The starting design is an antibody Fv modelled against an EthD family reductase from Sphingomonas. Its heavy chain lies mainly against helical parts of the target, while its light chain also reaches across neighbouring loops.

Starting design: VH: QVQLQQSGAELVKPGASVKLSCKASGYTFTGHFTYWVKQRPGQGLEWIGEINLVTDDTNFNEKFKSKATLTVDKSSSTAYMQLSSLTSEDSAVYYCTRGVGFKYWGQGTLVTVSA VL: DIQMTQSPASLSVSVGETVTITCRASENVDYEVAWYQQKQGKSPQLLVYAAYRKIDGVPSRFSGSGSGTQYSLKINSLQSEDFGSYYCQHNFVLPPTFGGGTKLEIK

Target: MTTLVVTYPVKDGATFDVRYYVARHIPLAREKWTQYGLTSARALIPEGPGAAYFAIAILDFTDAAAADRAIESPEAAEVIGDVANFTDQPAVVTRCAER

Here is the predicted structure of the unmutated complex.
């Protein structure tokens, strides 16, 4: 199992539309990437002041090759292009393994 | 700096329609949505709906779904709201907003519906 | 629809005093609350979003707080330019809705 951790760091003057992210973007990622082995997509919205991130997504794939196929897929342009609908910040993607 | 310039005040009769405009200018990233908000004296603020300026997708407050039609002219960065079958309840100031989180507001357009 | 019940409806205070405006949501809105200031004859201006995130240029005397269904905007050491109307708003689900407003008047 390979996990992509997607973060949106807080930056002064930047904004993030949590409602769109949870209701539209995460479902879009599921819709487009399940065919490439996405098994779980969770949105984690930090609570309270001082949080370092606007949002965190945990994307679980069956394996590293599945994650690569999703990211390199034609559908990836649609998922990545949707970021402009909820934030002015770039996504930071970190590939992770659980220990 | 983003500026939202709204069309001028309207004096209209009951039963008519009016089309309001909201033109964005200036350079900055604001997201793809224009939102519309109604303000009547004593009634506060009400969200009417939103339109995605790239995809034309819309969402409406159910209260306004049959009253308002949202459109966009992508070439001029101008959003439009048409209000139909006007009554005195539609007399208000109408704002457009842009930016994730309703960050940028136009100056408002006063609509007065009078017999 | 989620209702935002804002209190007080009006407040008469002196320069230098501390003011707290509250907003209660009819259900959990999970920090998705914004606060706006509207001066007479002007459009609303966003002060705070996500309950506590101040917009650039908002004075340090303004702060937002709260969680769940209860949220507040606090103005420490009120200045003469702070009078006007204040509105809370949730943006947790469609439709976003506004509180009834608080008119802040100088005593």
């Amino acid at each position: 199992m390979t996990t992509l951790v997607v973060t949106y760091p807080v930056k002064d003057g930047a904004t993030f539309d949590v409602r769109y992210y949870v209701a539209r973007h995460i479902p879009l990622a599921r819709e487009k990437w399940t065919q490439y082995g996405l098994t779980s997509a969770r949105a984690l919205i930090p609570e309270g002041p001082g949080a370092a991130y606007f949002a965190i997504a945990i994307l679980d794939f069956t394996d590293a090759a599945a994650a690569d196929r999703a990211i390199e897929s034609p559908e990836a342009a649609e998922v990545i292009g949707d970021v402009a609908n909820f934030t002015d910040q770039p996504a930071v993607v970190t590939r992770c393994a659980e220990r | 700096q983003v500026q939202l310039q709204q069309s001028g005040a309207e004096l209209v009769k009951p039963g008519a329609s009016v089309k309001l405009s909201c033109k964005a200018s200036g350079y900055t990233f604001t997201g793809h949505f224009t939102y519309w908000v109604k303000q009547r004296p004593g009634q506060g603020l009400e969200w009417i709906g939103e339109i995605n300026l790239v995809t034309d997708d819309t969402n409406f407050n159910e209260k306004f779904k049959s009253k308002a039609t949202l459109t966009v002219d992508k070439s001029s960065s101008t959003a439009y709201m048409q209000l139909s079958s006007l009554t005195s309840e539609d007399s208000a100031v109408y704002y457009c907003t842009r930016g994730v989180g309703f960050k940028y507001w136009g100056q408002g357009t006063l609509v007065t519906v009078s017999a | 629809d989620i209702q935002m019940t804002q209190s007080p409806a009006s407040l008469s205070v002196s320069v230098g005093e501390t003011v707290t405006i509250t907003c209660r949501a009819s259900e959990n809105v999970d920090y998705e609350v914004a606060w706006y200031q509207q001066k007479q004859g002007k459009s609303p201006q966003l002060l705070v979003y996500a309950a506590y995130r101040k917009i650039d240029g908002v004075p340090s005397r303004f702060s937002g707080s709260g969680s769940g269904t209860q949220y507040s905007l606090k103005i420490n050491s009120l200045q003469s330019e702070d009078f006007g109307s204040y509105y809370c708003q949730h943006n947790f689900v469609l439709p976003p809705t506004f509180g009834g407003g608080t008119k802040l008047e100088i005593k």

All structures and effects here are computed predictions, unverified by experiment. Binder residues carry H: or L: for the heavy or light chain, target residues have no prefix, and numbering is sequential along each chain.

The first variant has lysine in place of H:Thr30 and asparagine in place of H:Gly101, neither of which steadily touches the target. Edited this way, the binder is predicted to bind far more strongly, and both mutations stay. H:Lys30 only grazes Ala84, but H:Asn101 in CDR-H3 hydrogen-bonds to the Phe16 backbone, a plausible new anchor. Nearby, H:His32 takes over hydrogen bonding to Asn85 from H:Asn52, and H:Glu50 switches its salt bridge from Arg19 to Arg24.

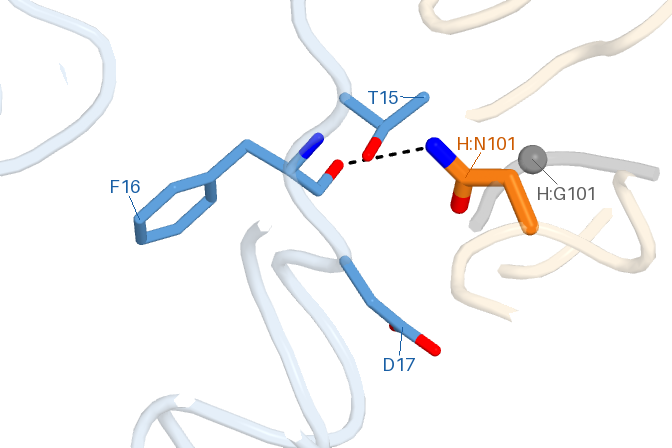
Asparagine (orange) in place of H:Gly101 (gray), with target Thr15, Phe16 and Asp17 (blue). The close-ups each come from a single predicted structure, whose polar contacts are dashed; some don't hold up in repeat predictions, and the text doesn't count them.

Next come aspartate in place of L:Ile55, glutamate in place of L:Asp56 and glutamine in place of L:Asn91. The originals respectively brush Thr15, rest on Gly13 and hydrogen-bond to Asp17 and Arg19. When these enter the best design so far, predicted binding is greatly weakened. No reliable pose emerges; glutamine may be too long for that polar CDR-L3 site.

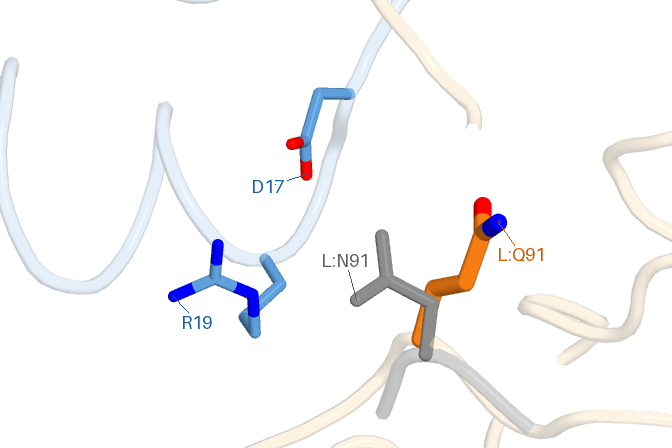
Glutamine in place of L:Asn91, with Asp17 and Arg19.

Another variant puts histidine in place of H:Phe33, which lies against Tyr20 and Asn85, tryptophan in place of L:Asn91, and glutamate in place of L:Val93, which skims Arg19. The modelled complex is strongly destabilized. Histidine keeps the same neighbours, but tryptophan loses the Arg19 hydrogen bond, a possible cause.

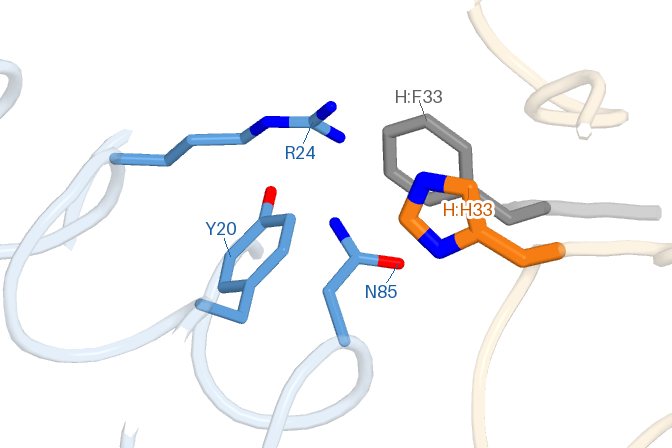
Histidine in place of H:Phe33, with Tyr20, Arg24 and Asn85.

Now take serine in place of H:Gly31, beside Ala84 and Asn85, tyrosine in place of H:Phe33, and phenylalanine in place of L:Asp30, close to Glu47. This variant is a stronger predicted binder, and all three carry forward. Tyrosine keeps the ring packing and adds a hydrogen bond to Arg24, while removing the aspartate probably relieves repulsion from Glu47.

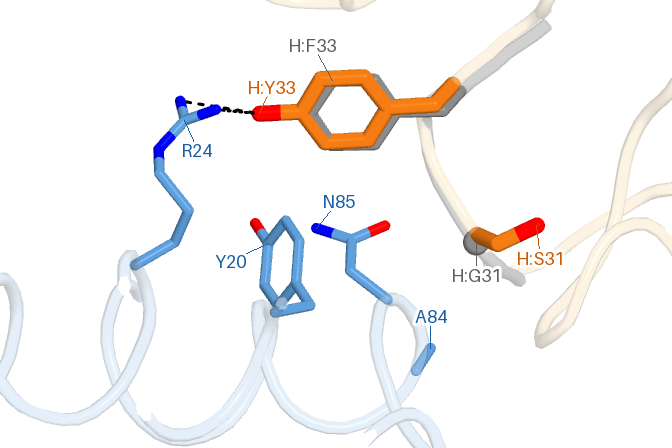
Tyrosine in place of H:Phe33 and serine in place of H:Gly31, with Tyr20, Arg24 and Asn85.

In CDR-H1, threonine goes in place of H:His32, which bonds to Asn85, and leucine in place of H:Tyr33. So edited, the binder is expected to bind about as strongly, and neither is kept. Threonine preserves the Asn85 hydrogen bonds and leucine still meets Tyr20, which apparently suffices.

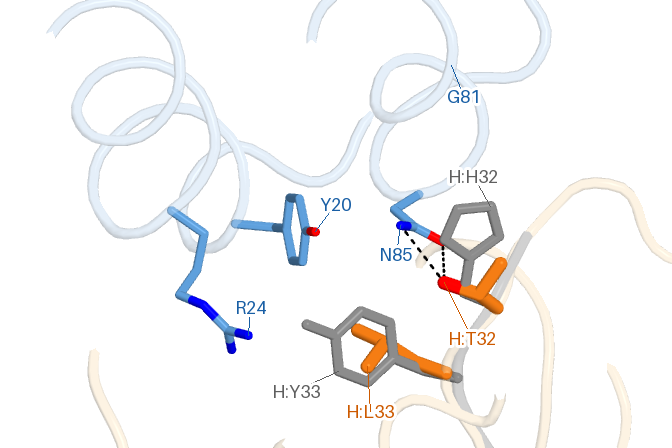
Leucine in place of H:Tyr33 and threonine in place of H:His32, with Tyr20 and Asn85.

H:Val100 nestles among Thr15, Phe16, Asp17, Phe86 and Thr87, while framework residue L:Tyr49 bonds to the backbone of Ala14 and Phe16. With tyrosine in place of H:Val100, valine in place of L:Tyr49 and arginine in place of L:Asn91, predicted binding drops sharply. The pose is uncertain, but crowding by tyrosine, lost backbone bonds and repulsion from Arg19 are all plausible.

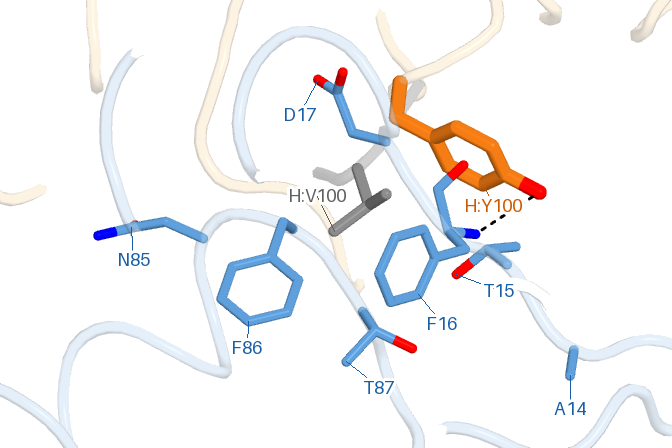
Tyrosine in place of H:Val100, with Thr15, Phe16, Asp17 and Phe86.

In CDR-L2, L:Tyr52 covers Gly48 and Pro49 and bonds to the Gly48 backbone. When histidine in place of L:Tyr52 is modelled with isoleucine in place of H:His32 and valine in place of L:Ile55, the complex is greatly destabilized. Histidine reaches only Pro49, isoleucine keeps only backbone bonding to Asn85, and valine leaves Thr15, so several losses may add up.

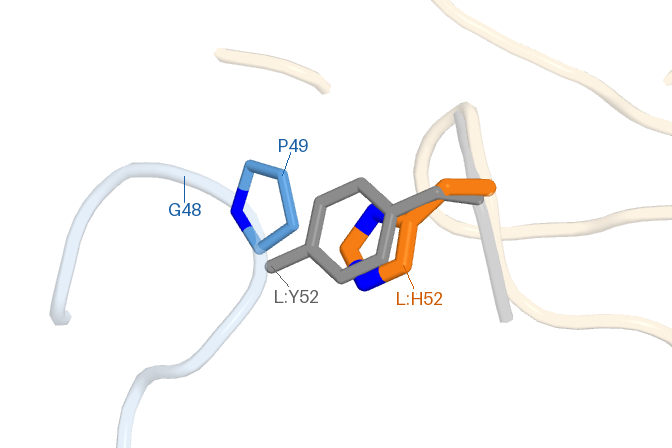
Histidine in place of L:Tyr52, with Gly48 and Pro49.

Consider tyrosine in place of H:Ser31, which grazes Ala84 and Asn85, and histidine in place of H:Asn101, which contacts Phe16 and Asp17. This variant is a much weaker predicted binder. Histidine retains the Phe16 backbone bond and tyrosine stays peripheral, so the contacts do not explain the drop.

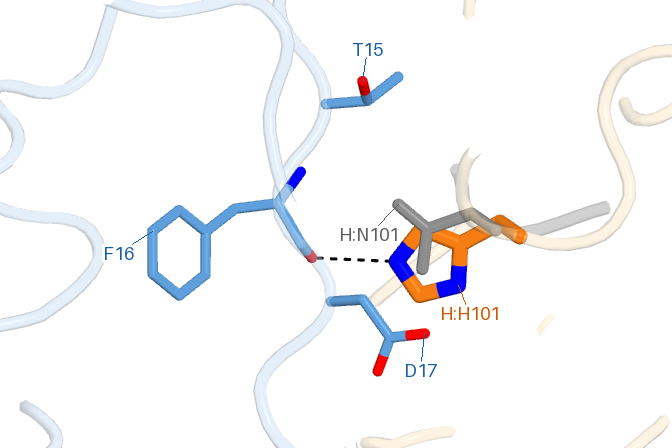
Histidine in place of H:Asn101, with Thr15, Phe16 and Asp17.

Isoleucine in place of H:Val100 and tyrosine in place of L:Asn91 both alter residues touching Asp17. With these mutations, the binder is expected to bind far less strongly. It finds no dependable pose, perhaps because this region cannot accommodate extra bulk.

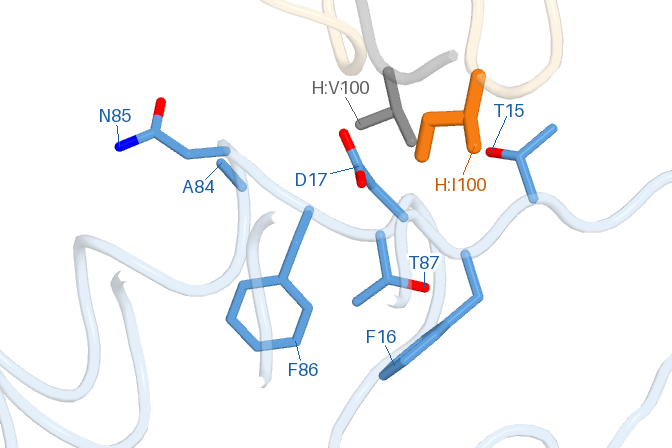
Isoleucine in place of H:Val100, with Phe16, Asp17, Phe86 and Thr87.

At the rim, threonine goes in place of H:Ser31, and leucine in place of L:Lys54, which brushes Gly13. Introducing them weakens predicted binding. Threonine sits much as serine does and leucine makes no lasting contact, leaving little to account for the result.

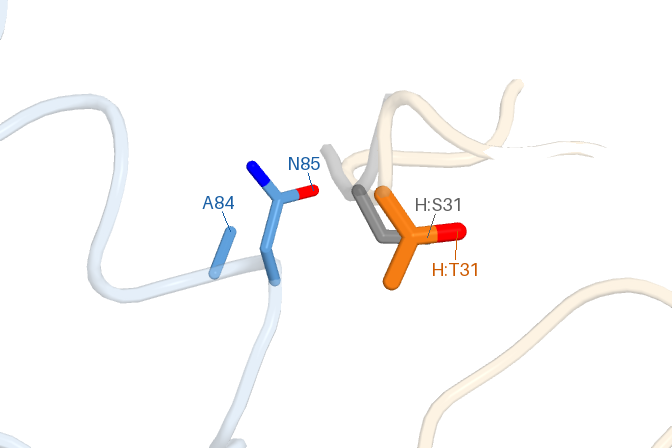
Threonine in place of H:Ser31, with Ala84 and Asn85.

When asparagine in place of H:Ser31 is modelled with phenylalanine in place of H:Tyr33, the hydrogen-bond partner of Arg24, the complex is essentially unaffected, and the pair is not adopted. The ring still lies on Tyr20 and Asn85, suggesting that the hydroxyl is dispensable.

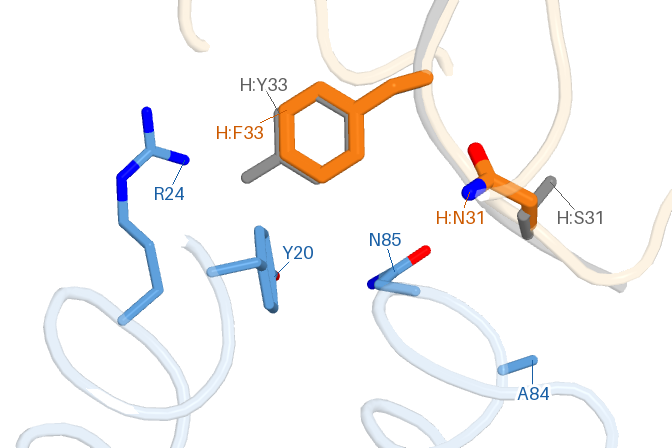
Phenylalanine in place of H:Tyr33 and asparagine in place of H:Ser31, with Tyr20, Arg24 and Asn85.

Proline in place of L:Glu32, which rests on Val18, comes with methionine in place of L:Asn91. This variant is a far weaker predicted binder, without a trustworthy pose. Methionine cannot reproduce asparagine's hydrogen bonding, and proline may distort CDR-L1.

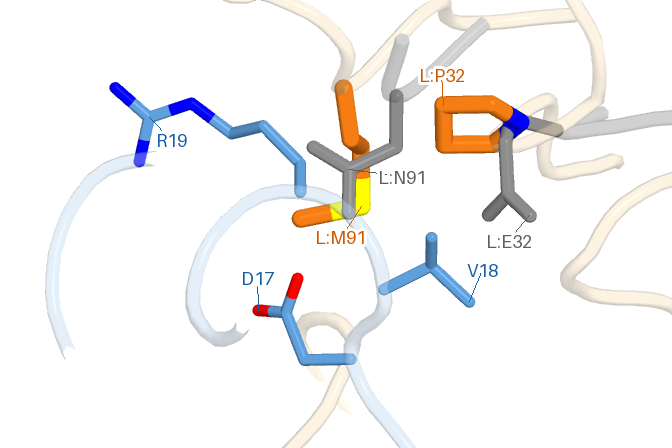
Methionine in place of L:Asn91 and proline in place of L:Glu32, with Asp17, Val18 and Arg19.

Given proline in place of L:Phe30, which skims Glu47, and phenylalanine in place of L:Tyr52, the binder is predicted to bind about as strongly, and the best design so far stands. Proline makes no steady contact. Phenylalanine covers Gly48 and Pro49 without the backbone bond, so the ring seems to matter more than its hydroxyl.

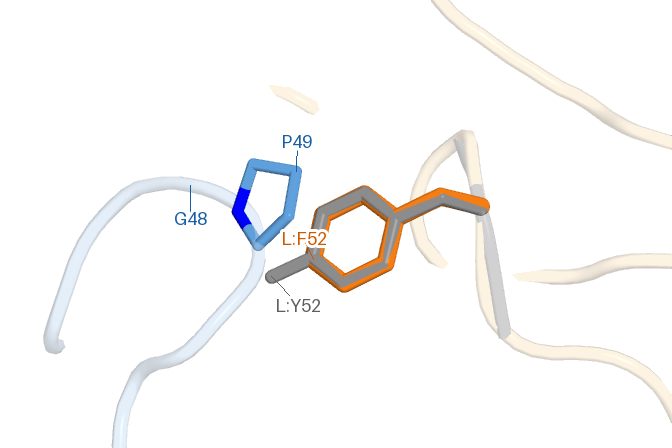
Phenylalanine in place of L:Tyr52, with Gly48 and Pro49.

Threonine in place of H:His32 returns alongside leucine in place of both L:Glu32 and L:Tyr49, the latter lying along Ala14 to Phe16. With these introduced, predicted binding is weakened. The Asn85 bonds and Val18 contact survive, but L:Leu49 touches only Thr15, making its lost backbone bonds the likeliest cause.

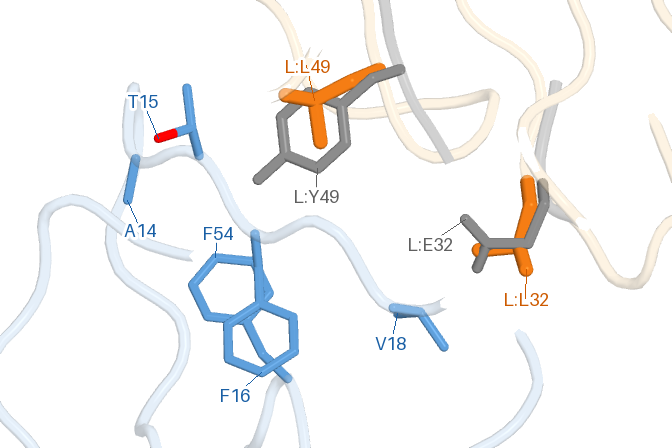
Leucine in place of L:Tyr49 and L:Glu32, with Ala14, Thr15, Phe16 and Val18.

Modelling methionine in place of H:Ser31 and isoleucine in place of L:Tyr52, the ring over Gly48 and Pro49, destabilizes the complex severely. Isoleucine loses Gly48, although L:Arg53 gains a bond to the Pro49 backbone. A branched side chain probably covers this loop less well than a flat ring.

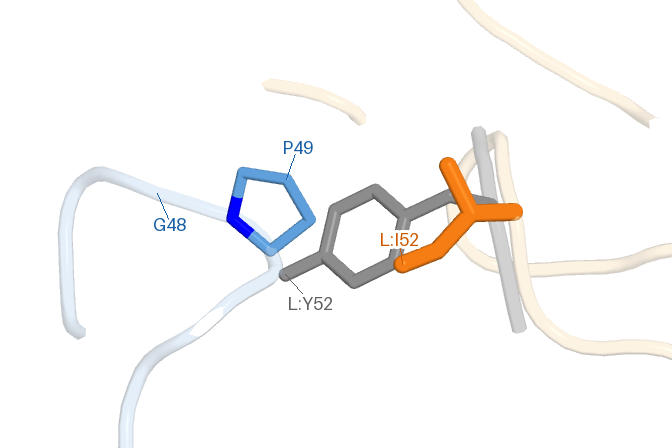
Isoleucine in place of L:Tyr52, with Gly48 and Pro49.

Asparagine in place of H:Ser31 and phenylalanine in place of H:Tyr33 reappear with leucine in place of L:Phe92, which grazes Arg19. This variant is a weaker predicted binder, despite H:Asn31 bonding to the Ala84 backbone. The heavy-chain pair alone is neutral, which points to L:Leu92, though its similarly light contact with Arg19 offers no explanation.

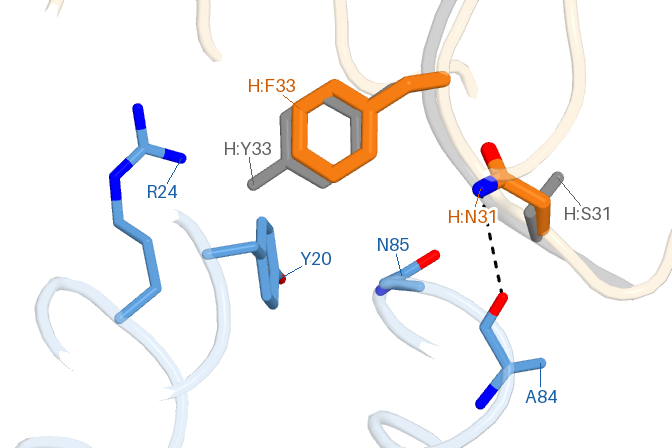
Phenylalanine in place of H:Tyr33 and asparagine in place of H:Ser31, with Tyr20, Ala84 and Asn85.

Glycine in place of H:Tyr33, serine in place of L:Tyr52 and aspartate in place of L:Phe92 change the rings beside Tyr20, Pro49 and Arg19. So edited, the binder is expected to bind far less strongly. Glycine loses contact, serine merely brushes Pro49, salt bridges rearrange and L:Asn91 releases Asp17. Lost packing probably loosens the wider interface.

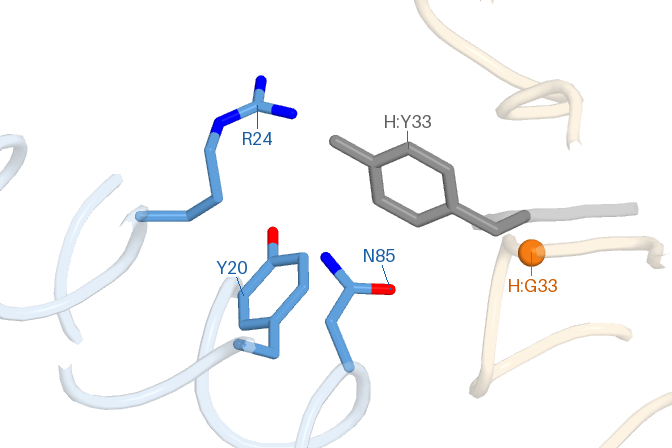
Glycine in place of H:Tyr33, with Tyr20, Arg24 and Asn85.

Proline goes in place of H:Val100, between the Phe16 and Phe86 segments, and valine in place of L:Pro96, which has no steady target contact. When they enter the best design so far, predicted binding improves, and both are kept. H:Pro100 settles against Asn85, Phe86 and Thr87, L:Val96 reaches Arg19, and H:Asn101 gains hydrogen bonds to Asp17. Proline may shape CDR-H3 favorably, though either mutation could be responsible.

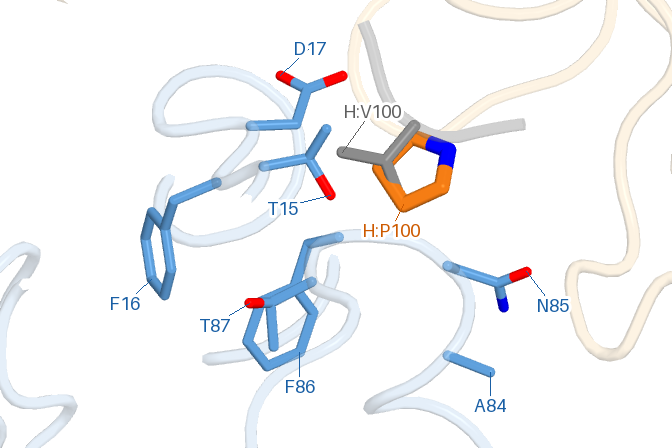
Proline in place of H:Val100, with Asp17, Asn85, Phe86 and Thr87.

That variant is the best overall, with a confidently modelled interface and far stronger predicted binding than the start. It carries H:Lys30, H:Ser31, H:Tyr33, H:Pro100, H:Asn101, L:Phe30 and L:Val96.

Final design: VH: QVQLQQSGAELVKPGASVKLSCKASGYTFKSHYTYWVKQRPGQGLEWIGEINLVTDDTNFNEKFKSKATLTVDKSSSTAYMQLSSLTSEDSAVYYCTRGPNFKYWGQGTLVTVSA VL: DIQMTQSPASLSVSVGETVTITCRASENVFYEVAWYQQKQGKSPQLLVYAAYRKIDGVPSRFSGSGSGTQYSLKINSLQSEDFGSYYCQHNFVLPVTFGGGTKLEIK

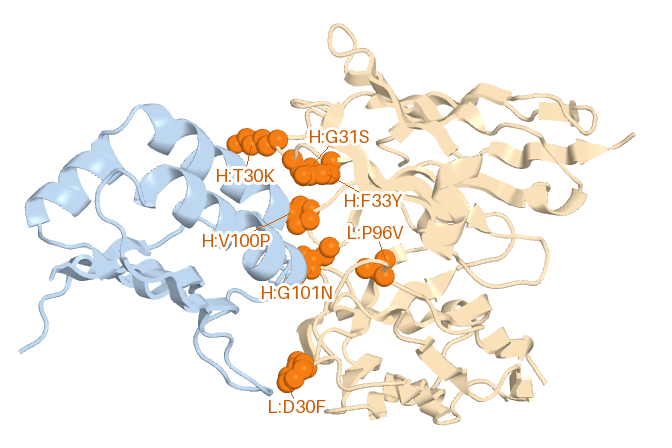
The final complex, with the target pale blue, the binder pale orange and changed side chains as orange spheres.

For this target, the predictions favor hydrogen bonds along Ala14 to Arg19, supplied by compact amides at H:101 and L:91 and tyrosine at L:49. Around these, they favor compact nonpolar packing from H:Pro100 and L:Val96, a six-membered aromatic ring at L:52 over Gly48 and Pro49, tyrosine, phenylalanine or leucine at H:33 against Tyr20, and a side chain at H:32 that can bond to Asn85. H:Glu50 complements Arg24, while an uncharged L:30 seems to suit Glu47.

They argue against larger residues at L:91 or H:100 and against stripping the rings from L:49, L:52 or L:92. Every variant replacing L:Asn91 fares far worse, making it the position to treat most cautiously, although each of those variants also carries other mutations.